# Side-chain swaps in a minibinder against probable chorismate pyruvate-lyase

The target was a bacterial protein, probable chorismate pyruvate-lyase.

Target sequence: MIRLPIKSLLLTQEPNWIVSRPGEHHTIPRSAQSWIYEPGSITQRLRSYYGDAVKVKILLNCRRLPFLSERERLKLNPGRYTLTREVLLHADGKPLVLARTLIPEKTIKAARRNLAHLGTKPLGEVIFSYPKLARLEMDFALIAPPLWTPFAVNEACIEQPLWARRTVYAIRQKPLLVNEFFLPEVLNLL

Starting binder: NKLGNLSISEKLAIFMAILKAISEKVQQNDDTDEVADELFNGFSDMEMDVFMEQTKPEGAENMTKEERKEYFKEFVKRMKEFEKRRKARQ

The two are predicted to dock like this:
Amino acid sequence: MIRLPIKSLLLTQEPNWIVSRPGEHHTIPRSAQSWIYEPGSITQRLRSYYGDAVKVKILLNCRRLPFLSERERLKLNPGRYTLTREVLLHADGKPLVLARTLIPEKTIKAARRNLAHLGTKPLGEVIFSYPKLARLEMDFALIAPPLWTPFAVNEACIEQPLWARRTVYAIRQKPLLVNEFFLPEVLNLL
Amino acid sequence: NKLGNLSISEKLAIFMAILKAISEKVQQNDDTDEVADELFNGFSDMEMDVFMEQTKPEGAENMTKEERKEYFKEFVKRMKEFEKRRKARQ
Repeated sequence: MIRLPIKSLLLTQEPNWIVSRPGEHHTIPRSAQSWIYEPGSITQRLRSYYGDAVKVKILLNCRRLPFLSERERLKLNPGRYTLTREVLLHADGKPLVLARTLIPEKTIKAARRNLAHLGTKPLGEVIFSYPKLARLEMDFALIAPPLWTPFAVNEACIEQPLWARRTVYAIRQKPLLVNEFFLPEVLNLL
Repeated sequence: NKLGNLSISEKLAIFMAILKAISEKVQQNDDTDEVADELFNGFSDMEMDVFMEQTKPEGAENMTKEERKEYFKEFVKRMKEFEKRRKARQ
């Protein structure tokens, strides 16, 4: 019997990602639309509200197999282990954003920085510092509470459906994938 | 073919309505098996197809109606647990 490693500490299964297209967001609440369609860094936006109180708690930072659609978005062969980073962004005792990032080995090599060992540096600050950062694709989803692991529920006090975005970025022409799950506190910030 | 006639916005609206219905019923009734039976029997096949597409249980396309019902029951139980946590916080 062979046990496969878990793909995520946060999610029991992947969400139903919906490709973002013009005119397909009218059912999304305005506050969630604001975060899903944020053109800049989510971390920088959080800092505009909380300043230096924004902190990163590392939940997972190791190589794991991606979910199927993550592998497809990153154009990875099946079975390719990929650096998986899951964090909680929080401030003043309040959970704000859960993030799940996948960084292929080819992207780690191209980055010329040690993306595998960022510590508590927010990934968004690091990738948005690249001069030719490209945003290639964006998806969104509504994550029903039962899709979360008990660990995620406890870490982020998840008690309701959460809106999420998933973005494919390219740094130095190599892809990475960032999922951001917006907790209720940020939807009140507008 | 049924889902092919629905826009993404319509599917999402149906899913949000299903989640709201579950949330409202579990607030009113602690017997989650009863809630799940009532809602499962009350939703149309199209609504259940949308729910399964949105929650994506592994192997959903191969599930029998009985397997779908059992999945839905577990989903309702977990929704009740989240509702209890929300109430405790108020």

Every structure and outcome here was computed, and none was measured.

## Round 1: R78Y and R86L

Binder R78 lay against target P146 and hydrogen-bonded to the target's W148 backbone, while binder R86 touched target E159. The takeaway for R78Y with R86L was that predicted binding deteriorated sharply. No reliable pose emerged to show which swap was responsible, and the starting design remained the running best.

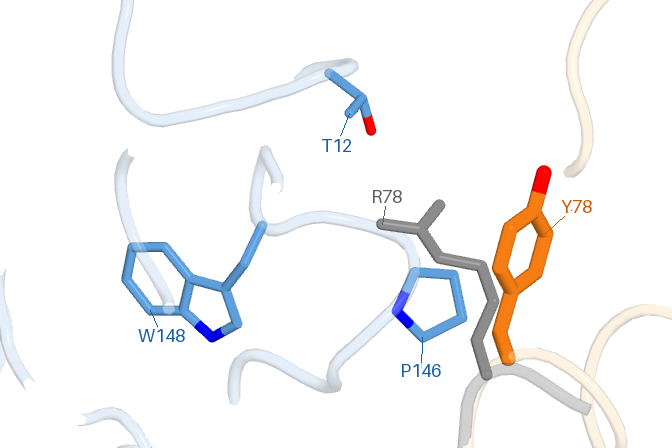
R78Y near target T12, P146 and W148, with the old side chain gray, the new one orange and target residues blue. In every panel, a dashed line is a polar contact in that particular model; the text counts only contacts that most of the models share.

## Round 2: E53A and F75R

Binder E53 grazed target N16, and binder F75 rested on target A144 and P146. Given E53A and F75R, the binder was expected to bind far worse. It could not be placed confidently, perhaps because a charge now faced a nonpolar patch. Both swaps were dropped.

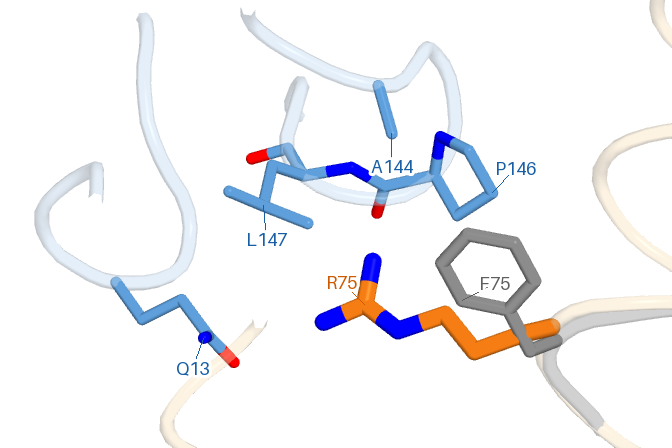
F75R, overlaid on the earlier pose, near target Q13, A144, P146 and L147.

## Round 3: F15W

F15, in binder helix 1, touched target L142. In silico, the F15W variant's affinity improved over the running best. Tryptophan kept that contact, reached target A144 and hydrogen-bonded to the L142 backbone. Its larger ring and its NH donor, which phenylalanine lacks, probably both helped. W15 was carried forward.

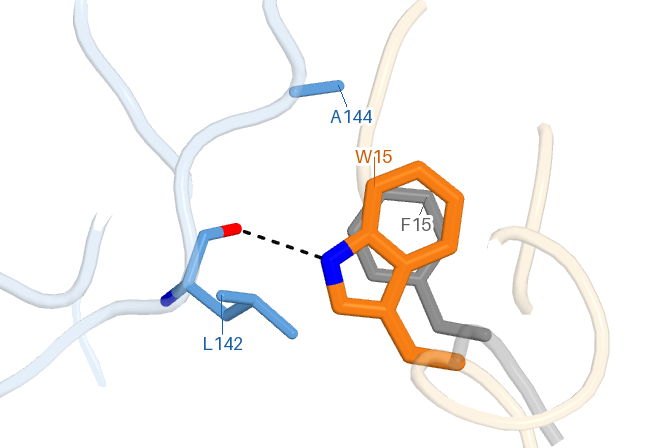
F15W beside target L142 and A144.

## Round 4: R85V

R85, in binder helix 4, touched target V153 and hydrogen-bonded to target N154. Introducing R85V lowered predicted binding. Valine only brushed V153 and made no such bond, suggesting that a long, polar side chain suited this position. R85 stayed.

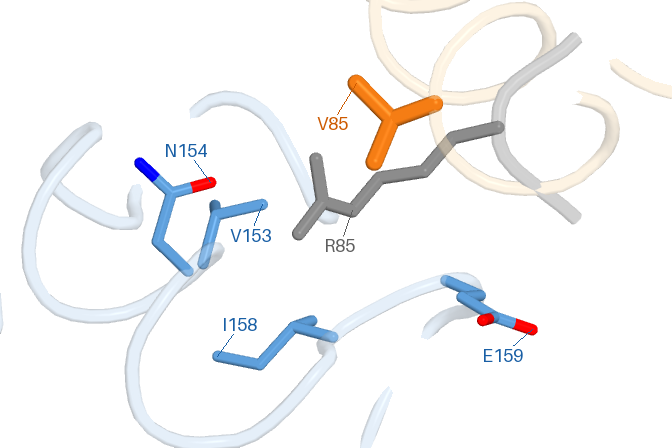
R85V near target V153, N154, I158 and E159.

## Round 5: I8L and R86L

Binder I8 contacted target I18 and E24, and binder R86 met target E159. The takeaway for I8L with R86L was weaker predicted binding. The leucines retained I18 and E159 but lost E24. Either the altered branching or the removal of positive charge beside a glutamate could have been responsible. Neither swap was kept.

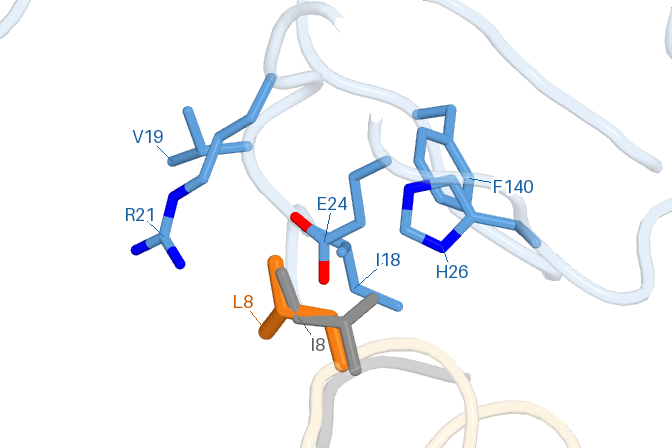
I8L among target I18, V19, R21, E24, H26 and F140.

## Round 6: T55A and M79V

The backbone of binder T55 hydrogen-bonded to target Q13, while binder M79 covered target P145 and P146. With T55A and M79V, the binder was predicted to bind worse. Alanine preserved the backbone bond, but valine touched only P146, and binder R85 lost its contacts with target V153 and N154. A β-branched valine may have unsettled helix 4, although its effect was not isolated. Both swaps were discarded.

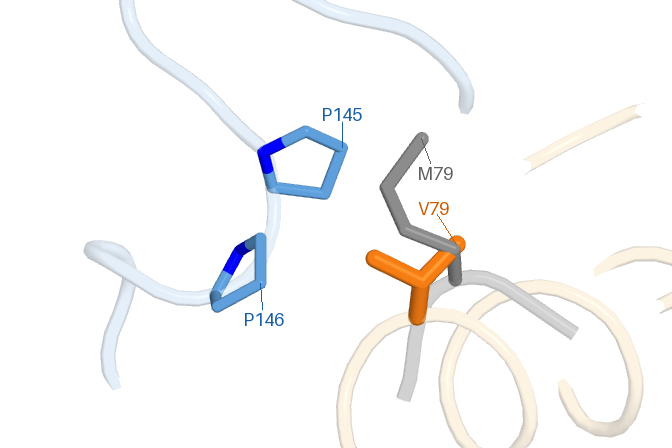
M79V beside target P145 and P146.

## Round 7: R78Y

In the running best, binder R78 lay on target P146 and hydrogen-bonded to its backbone. The R78Y variant's computed affinity declined. Tyrosine preserved the packing without the bond, so flexible arginine probably reached the backbone more easily. R78 was retained.

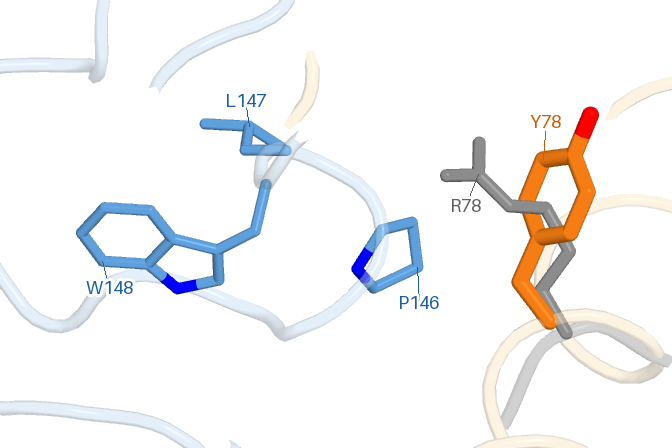
R78Y near target P146, L147 and W148.

## Round 8: S9D and R86K

Binder S9 skimmed the target loop from E24 to T27, and binder R86 touched target E159. Introducing S9D and R86K raised predicted binding. Aspartate hydrogen-bonded to the side chain and backbone of target T27, despite the like charge of nearby target E24. Lysine added a bond to the E159 backbone. Either set of bonds could have explained the gain, and both swaps were carried forward.

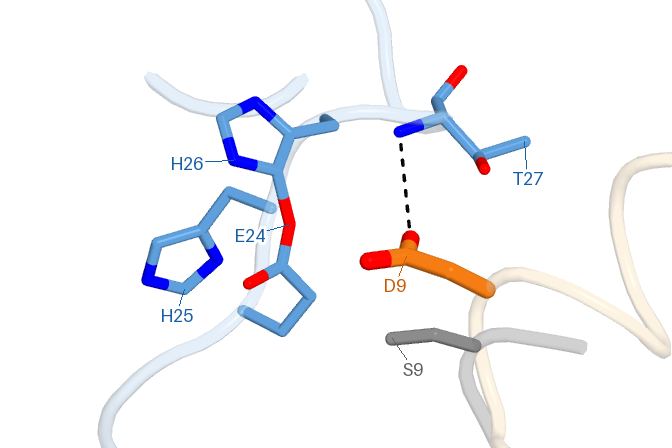
S9D beside target E24, H25, H26 and T27.

## Round 9: D9L and L19F

Binder D9 bonded to target T27, while binder L19 sat against target A144 and P161. The takeaway for D9L with L19F was a steep fall in predicted binding. No dependable pose was found. Leucine's side chain could not replace aspartate's bonds, and phenylalanine may have crowded its site, but these explanations remained conjecture. The running best stood.

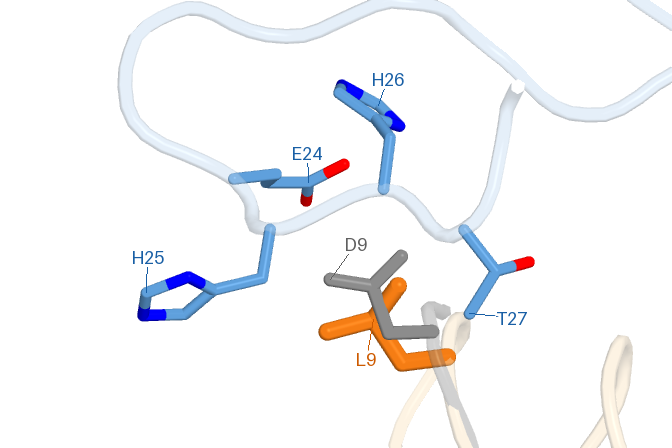
D9L near target E24, H25, H26 and T27.

## Round 10: D9E and Q54F

Binder D9 engaged target E24 and T27, and binder Q54 touched target N16. Given D9E and Q54F, the binder was expected to bind less well. Glutamate bonded to target H25 and T27, phenylalanine met target I18, and binder W15 lost its bond to target L142. The longer acid may have nudged helix 1, though F54 could also have contributed. Neither was adopted.

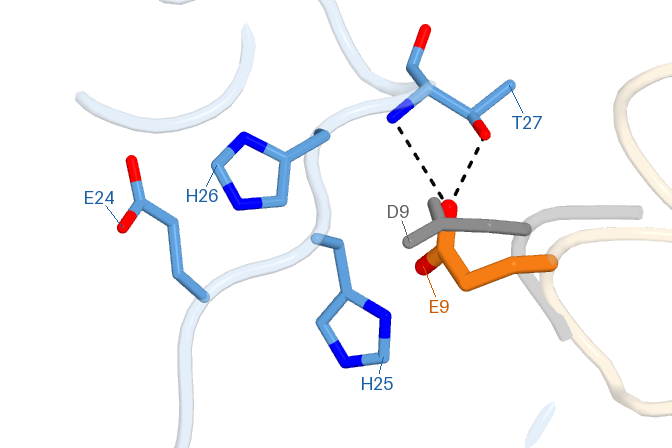
D9E beside target E24, H25, H26 and T27.

## Round 11: M16E

M16, in binder helix 1, rested on target W163. In silico, the M16E variant's affinity fell below the running best. Glutamate touched target L142 instead, and binder D9 lost some bonds to target T27. A carboxylate probably fitted poorly among these hydrophobic neighbors, and M16 stayed.

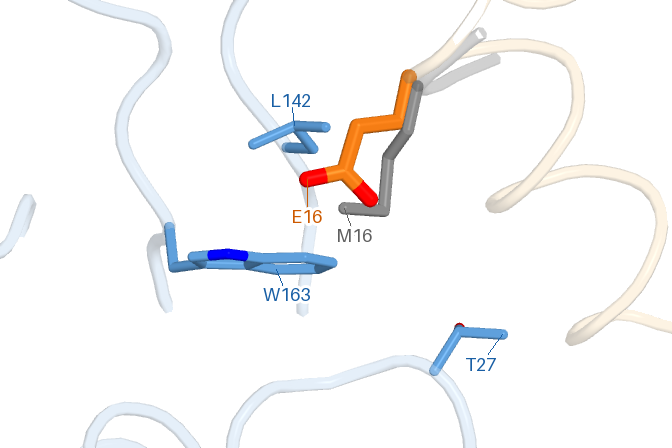
M16E near target T27, L142 and W163.

## Round 12: F75V

F75, in binder helix 4, spanned target A144 and P146. Introducing F75V greatly lowered predicted binding. Valine scarcely reached P146, and binder M16 lost contact with target W163. Hydrophobicity without the ring's reach was apparently insufficient, so F75 was kept.

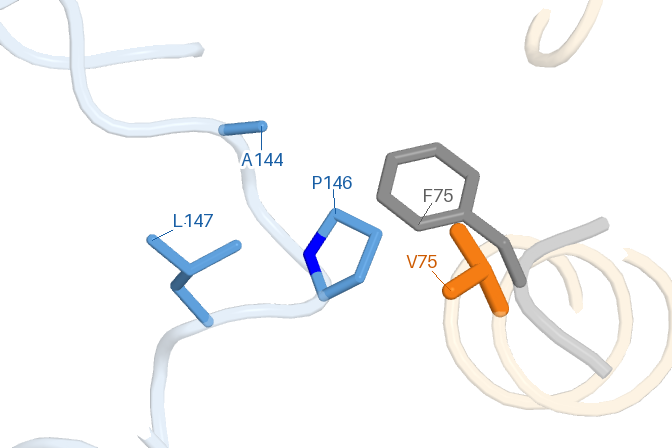
F75V near target A144, P146 and L147.

## Round 13: P57S

P57, in a binder loop, made no lasting target contact. The takeaway for P57S was that predicted binding held about steady. Serine found no stable partner either, which probably explained the tolerance. The running best kept its proline.

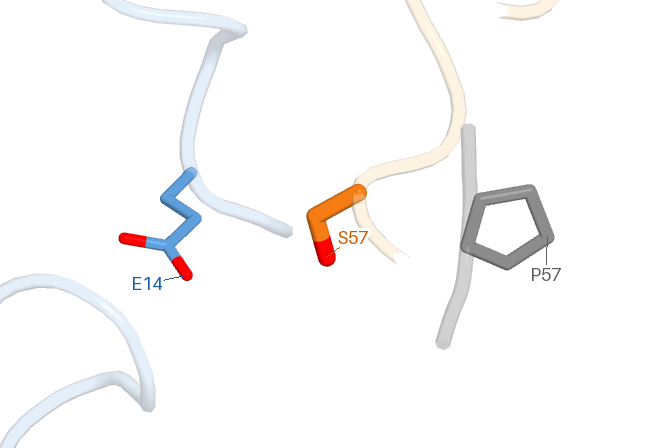
P57S near target E14, with the old binder overlaid on the new pose.

## Round 14: D9S and W15F

These swaps restored two starting residues where binder D9 and W15 bonded to target T27 and L142, respectively. With both reversions, the binder was predicted to bind worse. Serine touched target H26 and held T27 only through its own backbone, while phenylalanine met L142 without bonding. The missing hydrogen bonds plausibly explained the decline, and D9 and W15 stayed.

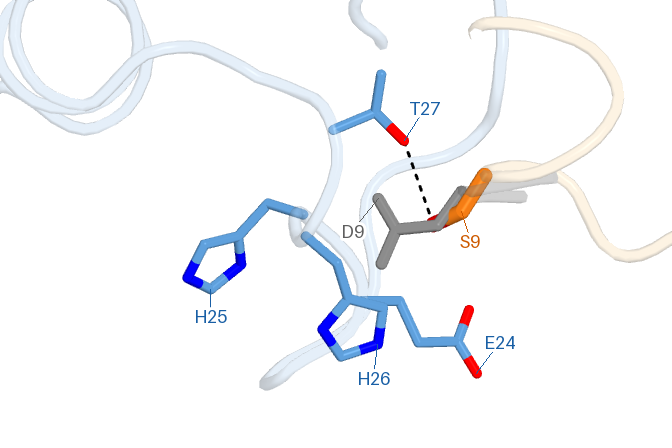
D9S beside target E24, H25, H26 and T27.

## Round 15: F75R

Binder F75, lying over target A144 and P146, was swapped for arginine with no accompanying change. The variant's computed affinity dropped far below the running best. No trustworthy pose remained, consistent with a patch that favored a large nonpolar partner. The swap was rejected.

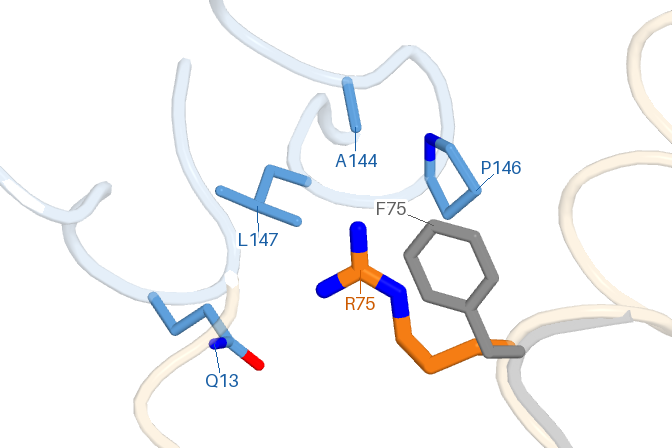
F75R, overlaid on the earlier pose, beside target Q13, A144, P146 and L147.

## Round 16: D9K and Q54L

Binder D9 bonded to target T27, and binder Q54 lay against target N16. Introducing D9K and Q54L lowered predicted binding sharply. Lysine touched T27 without hydrogen bonds, and leucine only grazed target N16 and I18. Positive charge near target E24 might have seemed attractive, but no salt bridge formed, and the lost bonds and packing probably dominated. Both swaps were dropped.

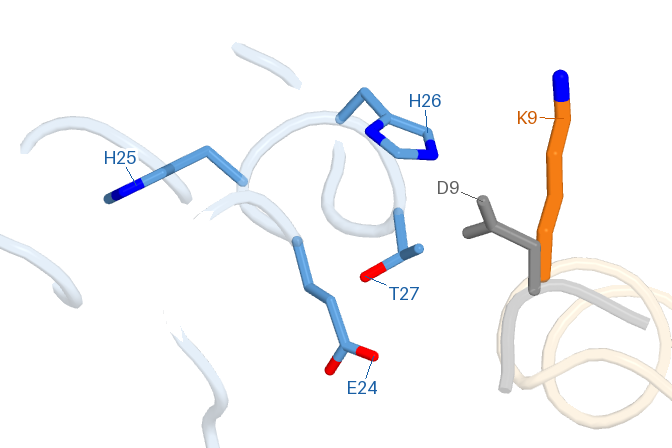
D9K beside target E24, H25, H26 and T27.

## Round 17: R78Y

Binder R78 still touched target P146 and bonded to its backbone, now in a design containing D9 and K86. The takeaway for R78Y was that predicted binding deteriorated. Tyrosine covered target P145 and P146, but the bond vanished, as did those from binder K86 and R89 to the target backbone. Extra packing apparently could not compensate, and R78 stayed.

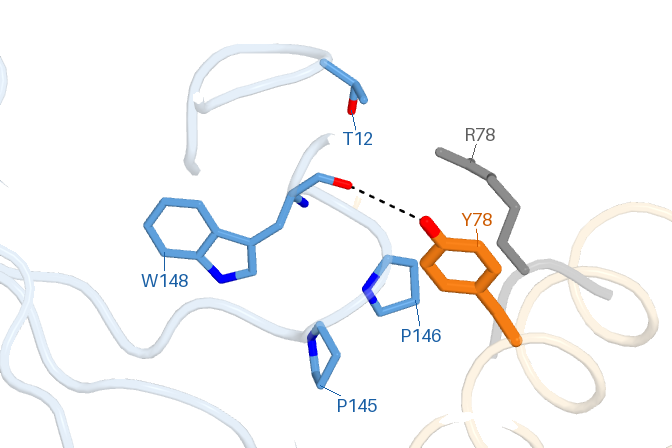
R78Y near target T12, P145, P146 and W148.

## Round 18: Y71H and M79Q

Binder Y71 brushed target Q13, while binder M79 contacted target P145 and P146. Given Y71H and M79Q, the binder was expected to bind better. Histidine made no persistent contact and glutamine touched only P146, so local contacts did not explain the gain. Elsewhere, binder E58 formed a salt bridge with target K7 and met target L68, suggesting an indirect benefit. Both swaps were kept.

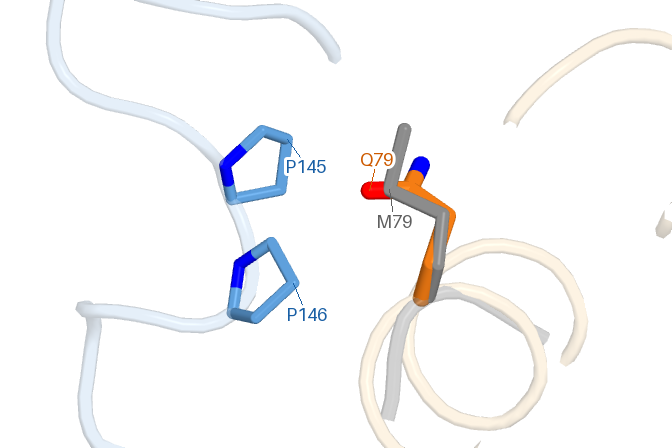
M79Q beside target P145 and P146.

## The design with S9D, F15W, Y71H, M79Q and R86K

The best design overall combined these five swaps. Its interface was modelled with confidence, and its predicted binding far exceeded that of the starting design.

Final binder: NKLGNLSIDEKLAIWMAILKAISEKVQQNDDTDEVADELFNGFSDMEMDVFMEQTKPEGAENMTKEERKEHFKEFVKRQKEFEKRKKARQ

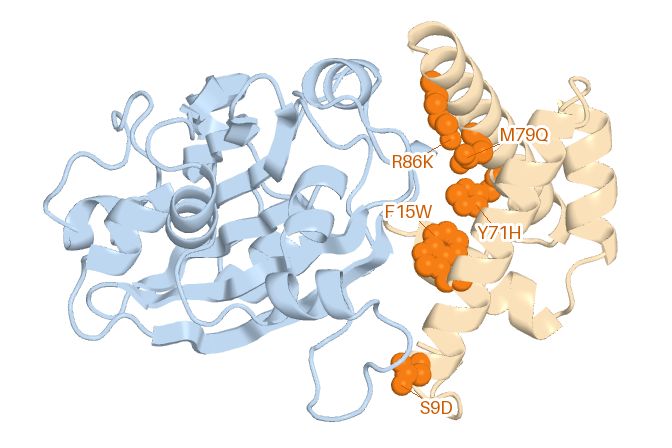
The final complex, with the target pale blue, the binder pale orange and the changed side chains as orange spheres.

The predictions favored a hydrophobic center bordered by hydrogen bonds. Single swaps supported binder F75 on target A144 and P146, binder W15 on target L142, methionine over glutamate at binder position 16, and arginines at 78 and 85. Binder I8, L12, L19 and F82 supplied further nonpolar packing, though none was tested alone.

At the edges, the predictions favored a short hydrogen-bond acceptor, binder D9, against target T27, and a long cation, binder K86, beside target E159. These preferences, like those for binder H71 and Q79, rested on paired swaps. Above all, the predictions argued against shrinking or charging binder position 75, and they also disfavored trading hydrogen bonds to the target for packing alone.